# Editing a nanobody against a bacterial DUF4326 protein

## The target and its site

The target is a bacterial protein containing DUF4326, a domain of unknown function. The site is a proline- and arginine-containing loop, flanked by helices bearing aromatic and charged side chains.

Target sequence: MPERVQLSRRRGYRKPEGAVVVARPSRWGNPFTVEEFGRHEAVRRYEQMIRWKLGDDPTLLDPLRGKDLACWCPFDGEPCHADVLLKLASEGETDD

Starting nanobody (VHH) sequence: EVQLVESGGGLVQAGGSLRLSCVASGIISSYDPMAWYRQPPGNERDWVATIVFYTTQYADSVKGRFTVSRDNAKNTLYLQMNSLEPEDTATYYCWDYDNEIWGQGTLVTVSS

Folding the sequences together gives this model.
């Protein structure tokens, strides 16, 4: 099952092979900052944006299907845009 | 393929202003997120500003001084930089999320 993995700058860290980096600056990065909007609102806006783009291109998330997604977000119980991508990529079809 | 070309950089005195442009070679979607980054000499590329639809966001270091905007009819992203300081010296790059592409950069040098 694909999962979110945390990027690290620690000595000896290696990104898991095959994981896709979804942090900025990548096409998958969340353009809505936590600093401006807070954790929940930034992620909510990100999901709205991705769902809008899926309506335009249903194949948008195909490159992410079955892949672990790497980002900087801590595992602290708060939402992360990588979890949105995991959820939407795993559904197998676009939302209505 | 979309290409991005920045312009408007140069040498300016502290307290001065510059306006940077980033022109896309093809049509970009009005809801394509676009951003400005900068790379100070000898440092990593740092985020400066982002525009998504009508929403603009700025790094704390530039809030109140810089303004990002876009003209979709001209496929152009702008960065208005006011009250420039020597710490703003960097190569400025535009970034297009949907096309996942950088421009070549335009150098801004702010002298004291």
């Amino acid at each position: 099952m694909p999962e979110r993995v945390q990027l690290s700058r620690r000595r000896g860290y290696r990104k898991p092979e095959g994981a896709v980096v979804v942090a900025r600056p990548s096409r998958w990065g969340n353009p809505f900052t936590v600093e401006e909007f807070g954790r929940h609102e930034a992620v909510r806006r990100y999901e709205q944006m991705i769902r809008w783009k899926l309506g335009d291109d249903p194949t948008l998330l195909d490159p992410l299907r079955g892949k672990d997604l790497a980002c900087w977000c801590p595992f602290d119980g708060e939402p992360c845009h990588a979890d949105v991508l995991l959820k939407l990529a795993s559904e197998g079809e676009t939302d209505d | 393929e979309v290409q991005l070309v920045e312009s408007g950089g140069g040498l300016v005195q502290a307290g001065g202003s510059l306006r940077l442009s980033c022109v896309a070679s093809g049509i970009i979607s009005s809801y394509d997120p676009m951003a400005w980054y900068r790379q100070p000499p000898g440092n990593e590329r740092d985020w400066v500003a982002t525009i998504v639809f009508y929403t603009t966001q700025y790094a704390d270091s530039v809030k109140g001084r810089f303004t990002v905007s876009r003209d979709n009819a001209k496929n152009t992203l702008y960065l208005q930089m006011n009250s420039l300081e020597p710490e703003d010296t960097a190569t400025y790059y535009c970034w297009d999320y949907d096309n996942e592409i950088w421009g070549q950069g335009t150098l801004v040098t702010v002298s004291s």

Numbering is sequential along each chain and follows no antibody scheme. All structures and binding outcomes here are predictions drawn from a modeled interface, not measurements. Each candidate is made from the working design, the best so far, and compared with it.

## The loop around target Pro31

The first candidate carries P33L, in CDR1, and is predicted to bind far more weakly than the starting design. Binder Pro33 packs against target Pro31, whereas the leucine variant cannot be placed on the target with confidence. Proline's compact ring may suit this close contact, or its rigidity may hold CDR1 in shape.

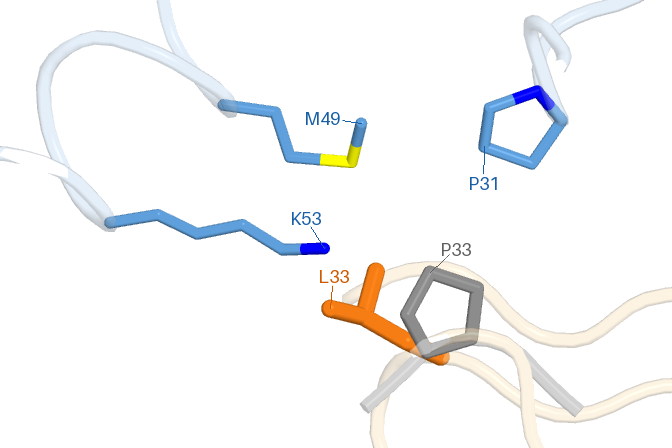
P33L near target Pro31, Met49 and Lys53, with the old side chain gray, the new one orange and target residues blue. Each close-up shows one of several predicted models, with close polar atoms joined by dashes; only those that persist from model to model count as bonds in the text.

Against the target, the Y97L form, edited in CDR3, is predicted to perform far worse than the working design. Binder Tyr97 lies across target Arg24, Gly29 and Pro31; with leucine, no reliable pose emerges. Leucine offers neither a flat ring nor a polar group, either of which might suit this loop.

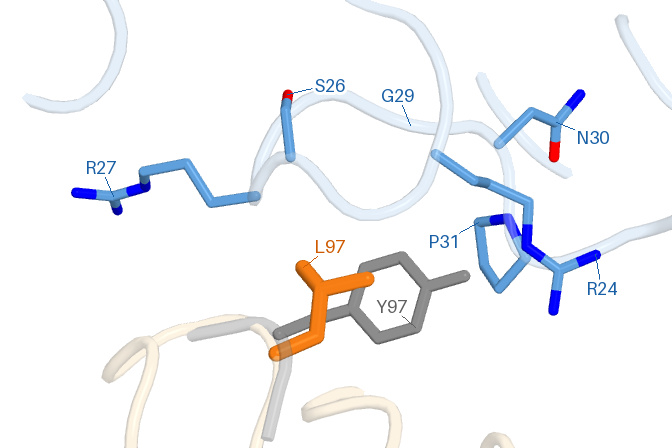
Y97L beside target Arg24, Arg27, Gly29 and Pro31.

The T50I candidate, edited in CDR2, is predicted to be the stronger binder and becomes the working design. Binder Thr50 only grazes target Pro31, while isoleucine packs against it, and binder Gln57 gains contact with target Glu36. Isoleucine keeps threonine's branched shape but is larger and nonpolar, which plausibly fills the space beside the proline ring.

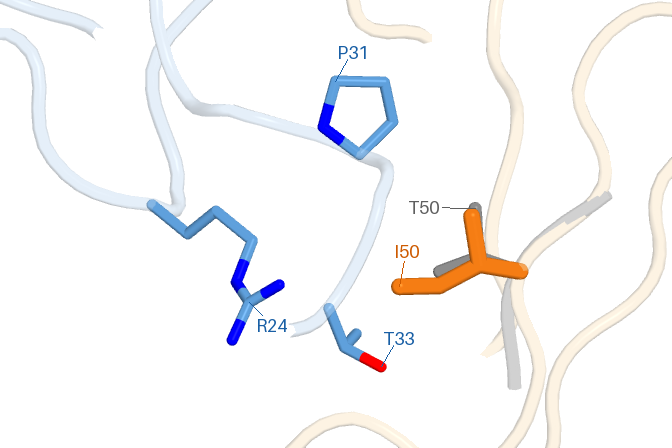
T50I with target Arg24, Pro31 and Thr33.

Together, I50R in CDR2 and W95L in CDR3 make predicted binding far worse. Binder Ile50 rests on target Pro31 and binder Trp95 on target Pro25 and Ser26, but the variant has no dependable pose. A charge in a nonpolar contact and the loss of a broad ring could each be responsible.

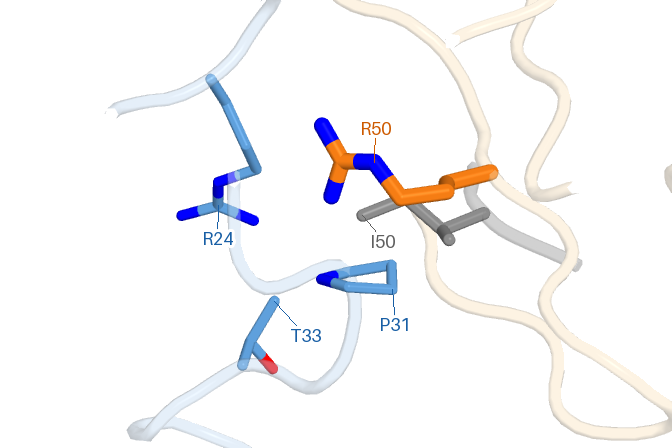
I50R near target Arg24, Pro31 and Thr33.

## The CDR2 edge and the CDR3 face

For Q57Y, in CDR2, the predicted result is far worse. Binder Gln57 hydrogen-bonds to target Thr33 and to the backbone of target Pro31 and Thr33, and packs against target Glu36 and Phe37. Tyrosine leaves the binding arrangement unresolved, perhaps because its rigid ring is too bulky here.

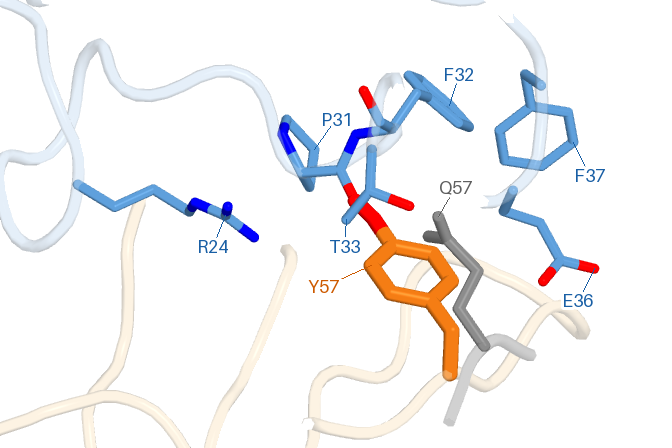
Q57Y among target Pro31, Thr33, Glu36 and Phe37.

The candidate combining P33V in CDR1 with Y97D and E100Y in CDR3 is a large predicted setback. Binder Pro33 and Tyr97 both cover target Pro31, while binder Glu100 lies against target Arg27 and hydrogen-bonds to its backbone. With all three replaced, the model finds no trustworthy complex, and no single edit can be blamed.

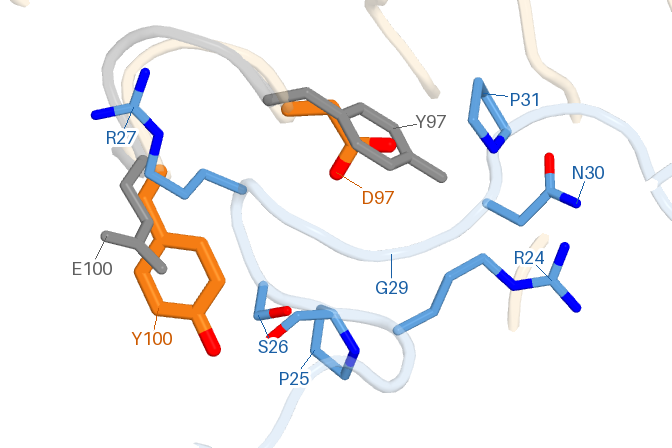
Y97D and E100Y, laid onto the earlier design's pose, near target Arg24, Arg27, Gly29 and Pro31.

With T55L in CDR2 and W95E in CDR3, the variant is expected to bind far more weakly than the working design. Binder Thr55 contacts target Phe37 and binder Trp95 covers target Pro25 and Ser26; the variant's placement is uncertain. Glutamate seems a poor substitute for a ring lying on proline, although neither edit is tested alone.

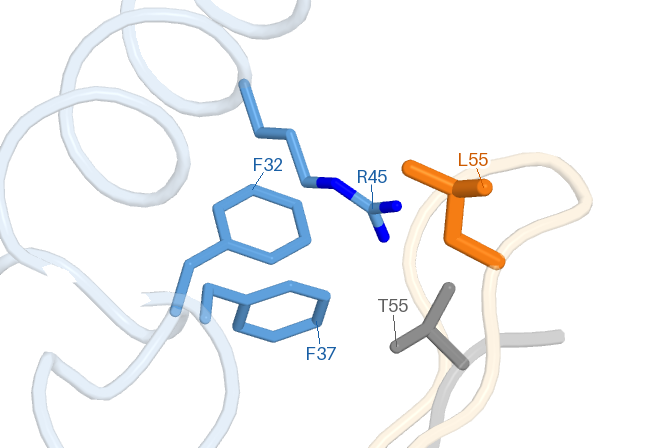
T55L beside target Phe32, Phe37 and Arg45.

The Y97V form is predicted to perform far worse than the working design. Binder Val97 touches target Arg27 but gives up the tyrosine's contacts with target Arg24, Gly29 and Pro31. Binder Trp95 trades packing on target Ser26 for a hydrogen bond to the target Pro25 backbone, and binder Thr55 gains target Phe32. Valine appears too short to span the loop and has no polar group to compensate.

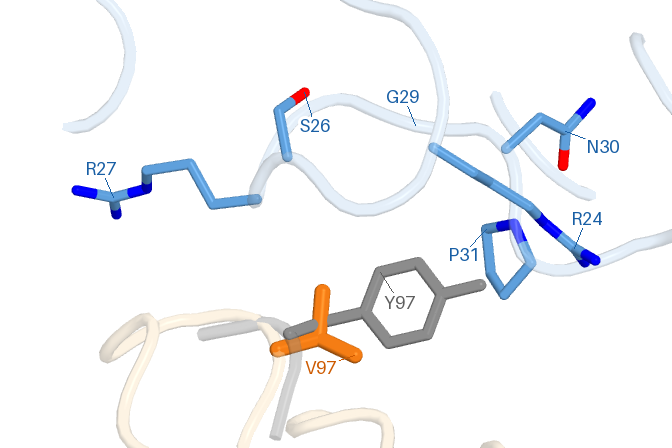
Y97V with target Arg24, Arg27, Gly29 and Pro31.

Built from the same working design, Y97K is by far the weaker predicted binder. The tyrosine's packing across the target loop gives way to an undetermined pose. Lysine brings a positive charge close to target Arg24 and Arg27, so repulsion may add to the cost of losing the ring.

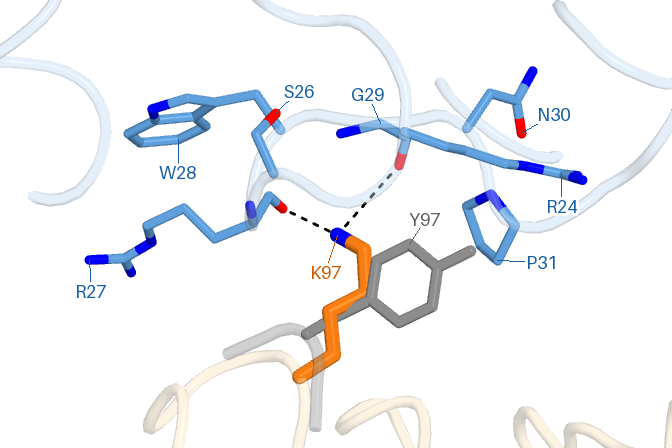
Y97K near target Arg24, Arg27, Gly29 and Pro31.

Q57I in CDR2 and N99Y in CDR3 together improve predicted binding, and both are carried forward. Binder Ile57 gives up the glutamine's hydrogen bonds and packs against target Thr33, Glu36 and Phe37, while binder Tyr97 gains target Arg27. Binder position 99 has no steady target contact before or after. Compact nonpolar packing beside target Phe37 is a plausible explanation, but the two edits are not separated.

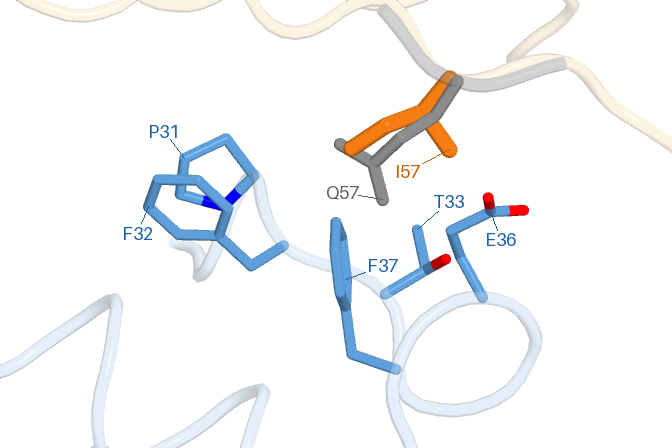
Q57I among target Thr33, Glu36 and Phe37.

## The Arg27 loop and the helical flank

For the CDR3 pair Y97F and E100L, the prediction is far worse. Binder Phe97 still covers target Gly29 and Pro31, touching target Arg24 in place of Arg27. Binder Leu100 packs on target Ser26 and Arg27 but lacks the glutamate's hydrogen bond to the Arg27 backbone. Binder Phe53 gains target Trp52, while the backbone of binder Tyr31 loses a hydrogen bond to target Lys53. Packing largely survives, so the lost polar groups may be what matters.

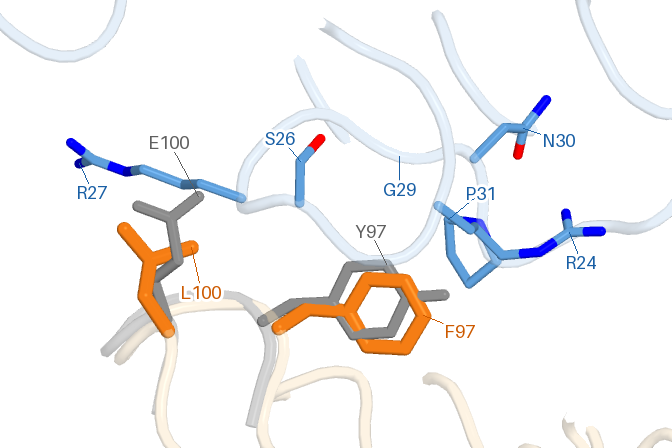
Y97F and E100L beside target Arg24, Ser26, Arg27 and Pro31.

Y31T, in CDR1, is predicted to be a roughly neutral change and is not kept. Binder Tyr31 packs on target Trp52 and Lys53; threonine retains the Trp52 contact and the hydrogen bond from its own backbone to Lys53. Binder Phe53 also picks up target Met49. An aromatic ring seems dispensable at this position.

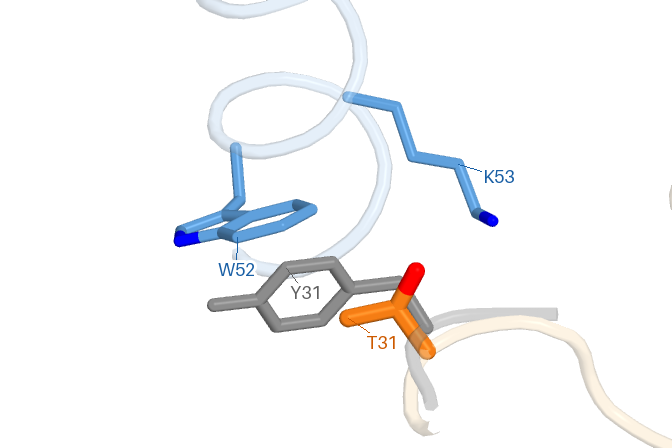
Y31T next to target Trp52 and Lys53.

The variant with P33R in CDR1 and D98L in CDR3 is predicted to bind far more weakly than the working design. The edits remove the binder proline that meets target Pro31 and the binder aspartate that forms a salt bridge with target Lys53, and no convincing pose remains. Either loss could suffice, and the new arginine may also be repelled by that lysine.

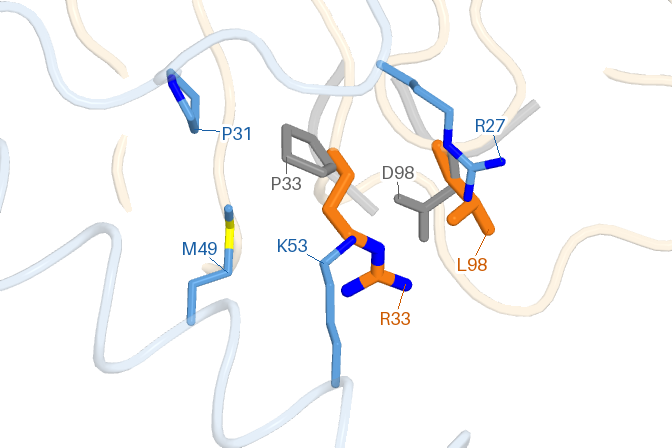
P33R and D98L, laid onto the earlier design's pose, near target Arg27, Pro31, Met49 and Lys53.

The CDR3 form with Y97W and E100Q is expected to perform worse than the working design. Binder Trp97 keeps the tyrosine's packing, adds target Arg24 and hydrogen-bonds to the target Gly29 backbone, while binder Phe53 gains target Phe32. Binder Gln100 still touches target Arg27 but loses the hydrogen bond to its backbone. Losing that bond and the negative charge may outweigh the added contacts, though the larger ring could carry its own cost.

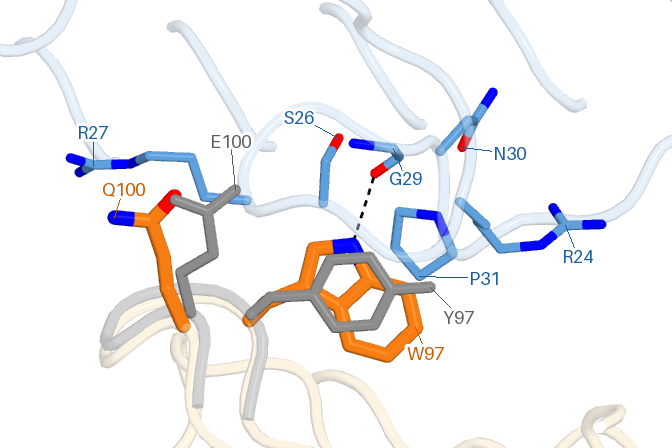
Y97W and E100Q with target Arg24, Arg27, Gly29 and Pro31.

Built from the working design, P33F is predicted to be a far weaker binder. The proline-on-proline contact gives way to a complex that cannot be modeled reliably. As with leucine, a larger nonpolar side chain does not replace binder Pro33, suggesting limited room or a need for its backbone constraint.

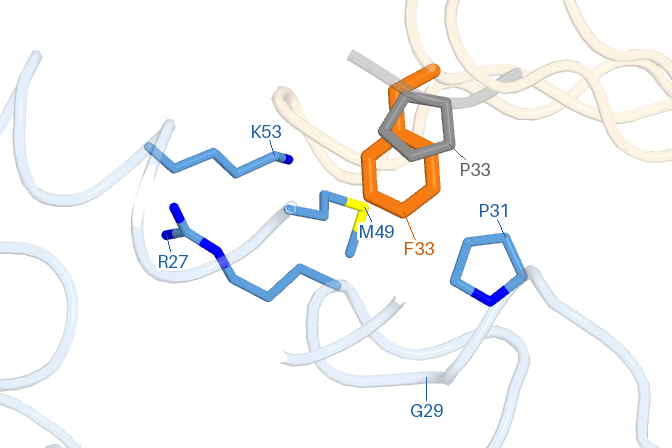
P33F near target Gly29, Pro31, Met49 and Lys53.

T55I, in CDR2, leaves predicted binding about the same and is not adopted. In the working design, binder Thr55 only brushes target Phe37 and Arg45. Isoleucine adds an equally faint touch on target Phe32, apparently too peripheral to matter.

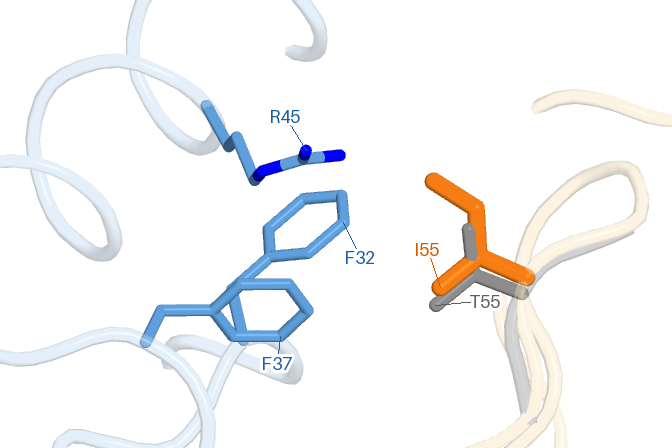
T55I beside target Phe32, Phe37 and Arg45.

For Y31H and D32G in CDR1 with Y97V in CDR3, the predicted result is far worse. Binder His31 loses the tyrosine's hold on target Trp52 and Lys53, and binder Gly32 loses the aspartate's light touch on Lys53. Binder Val97 keeps only target Arg27, although binder Phe53 gains target Trp52. Y97V is already costly alone in an earlier background, so the CDR1 edits' share is unclear.

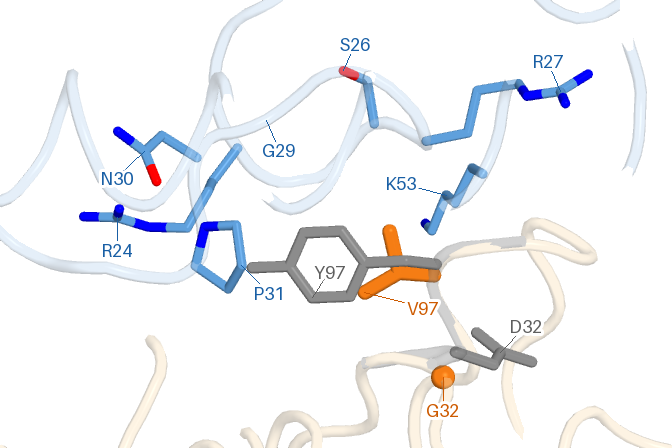
Y97V and D32G near target Arg27, Gly29, Pro31 and Lys53.

The combination of Y31I in CDR1, T55I in CDR2 and Y97Q in CDR3 is a predicted improvement and becomes the working design. Binder Ile31 keeps the tyrosine's contacts and adds target Met49, while binder Ile55 remains peripheral. Binder Gln97 stays against target Arg27 and exchanges packing on target Gly29 and Pro31 for hydrogen bonds to the Arg27 and Gly29 backbone. Binder Glu100 gains target Ser26, and binder Ile57 loses target Thr33. Since T55I alone is about neutral, the gain probably involves better nonpolar packing at 31, an amide matched to exposed backbone at 97, or both.

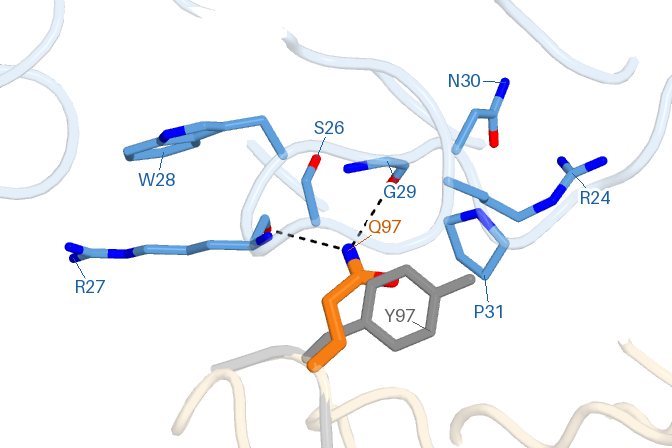
Y97Q along target Arg27, Trp28, Gly29 and Pro31.

With I31L in CDR1, I55Q in CDR2 and Q97M in CDR3, the variant is predicted to bind far more weakly, and the working design stands. Binder Leu31 loses steady contact with the target helix. Binder Met97 packs on target Arg27 and Pro31 without the glutamine's hydrogen bonds, and binder Pro33 comes off target Pro31. A new hydrogen bond from binder Gln55 to target Arg45 and packing of binder Phe53 on target Trp52 apparently cannot compensate, though the edits' separate effects are unknown.

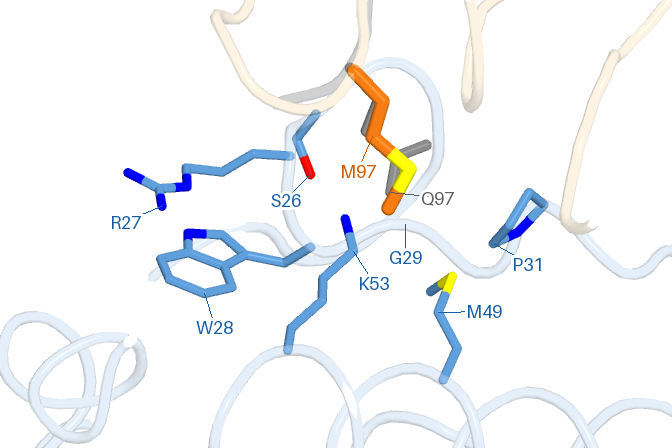
Q97M near target Arg27, Gly29 and Pro31.

## The assembled interface

The best design carries Y31I, T50I, T55I, Q57I, Y97Q and N99Y. It is predicted to bind far better than the starting nanobody, with a confidently modeled interface.

Final sequence: EVQLVESGGGLVQAGGSLRLSCVASGIISSIDPMAWYRQPPGNERDWVAIIVFYITIYADSVKGRFTVSRDNAKNTLYLQMNSLEPEDTATYYCWDQDYEIWGQGTLVTVSS

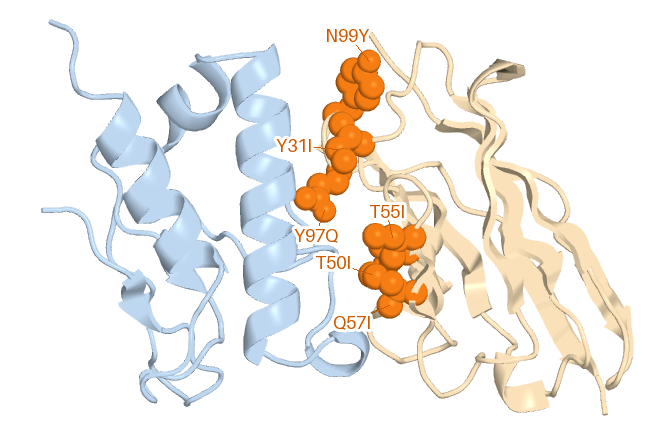
The final complex, with the target pale blue, the binder pale orange and the side chains that differ from the start as orange spheres.

The predictions favor close nonpolar packing around target Pro31, supplied by binder Pro33, Ile50 and Val52. They also favor isoleucine at binder 57, against target Glu36 and Phe37, and at binder 31, against target Met49, Trp52 and Lys53, although both arrive with other edits. Binder Tyr37, Trp95 and Trp102 lay aromatic rings on target Pro25, and binder Trp47 covers target Thr33.

Along the target's Arg27 to Gly29 stretch, the predictions favor side chains that can hydrogen-bond: glutamine, or earlier tyrosine, at binder 97, and glutamate at binder 100. Salt bridges from binder Asp98 to target Lys53 and from binder Lys63 to target Glu36 complete the interface. Binder 55 accepts threonine or isoleucine, and binder 99 makes no steady contact.

The predictions argue against replacing binder Pro33, placing tyrosine at 57, or using aliphatic or positively charged side chains at 97. Replacements of binder Trp95, Asp98 and Glu100, and arginine at 50, are also best avoided, with less certainty because each is seen only alongside other edits.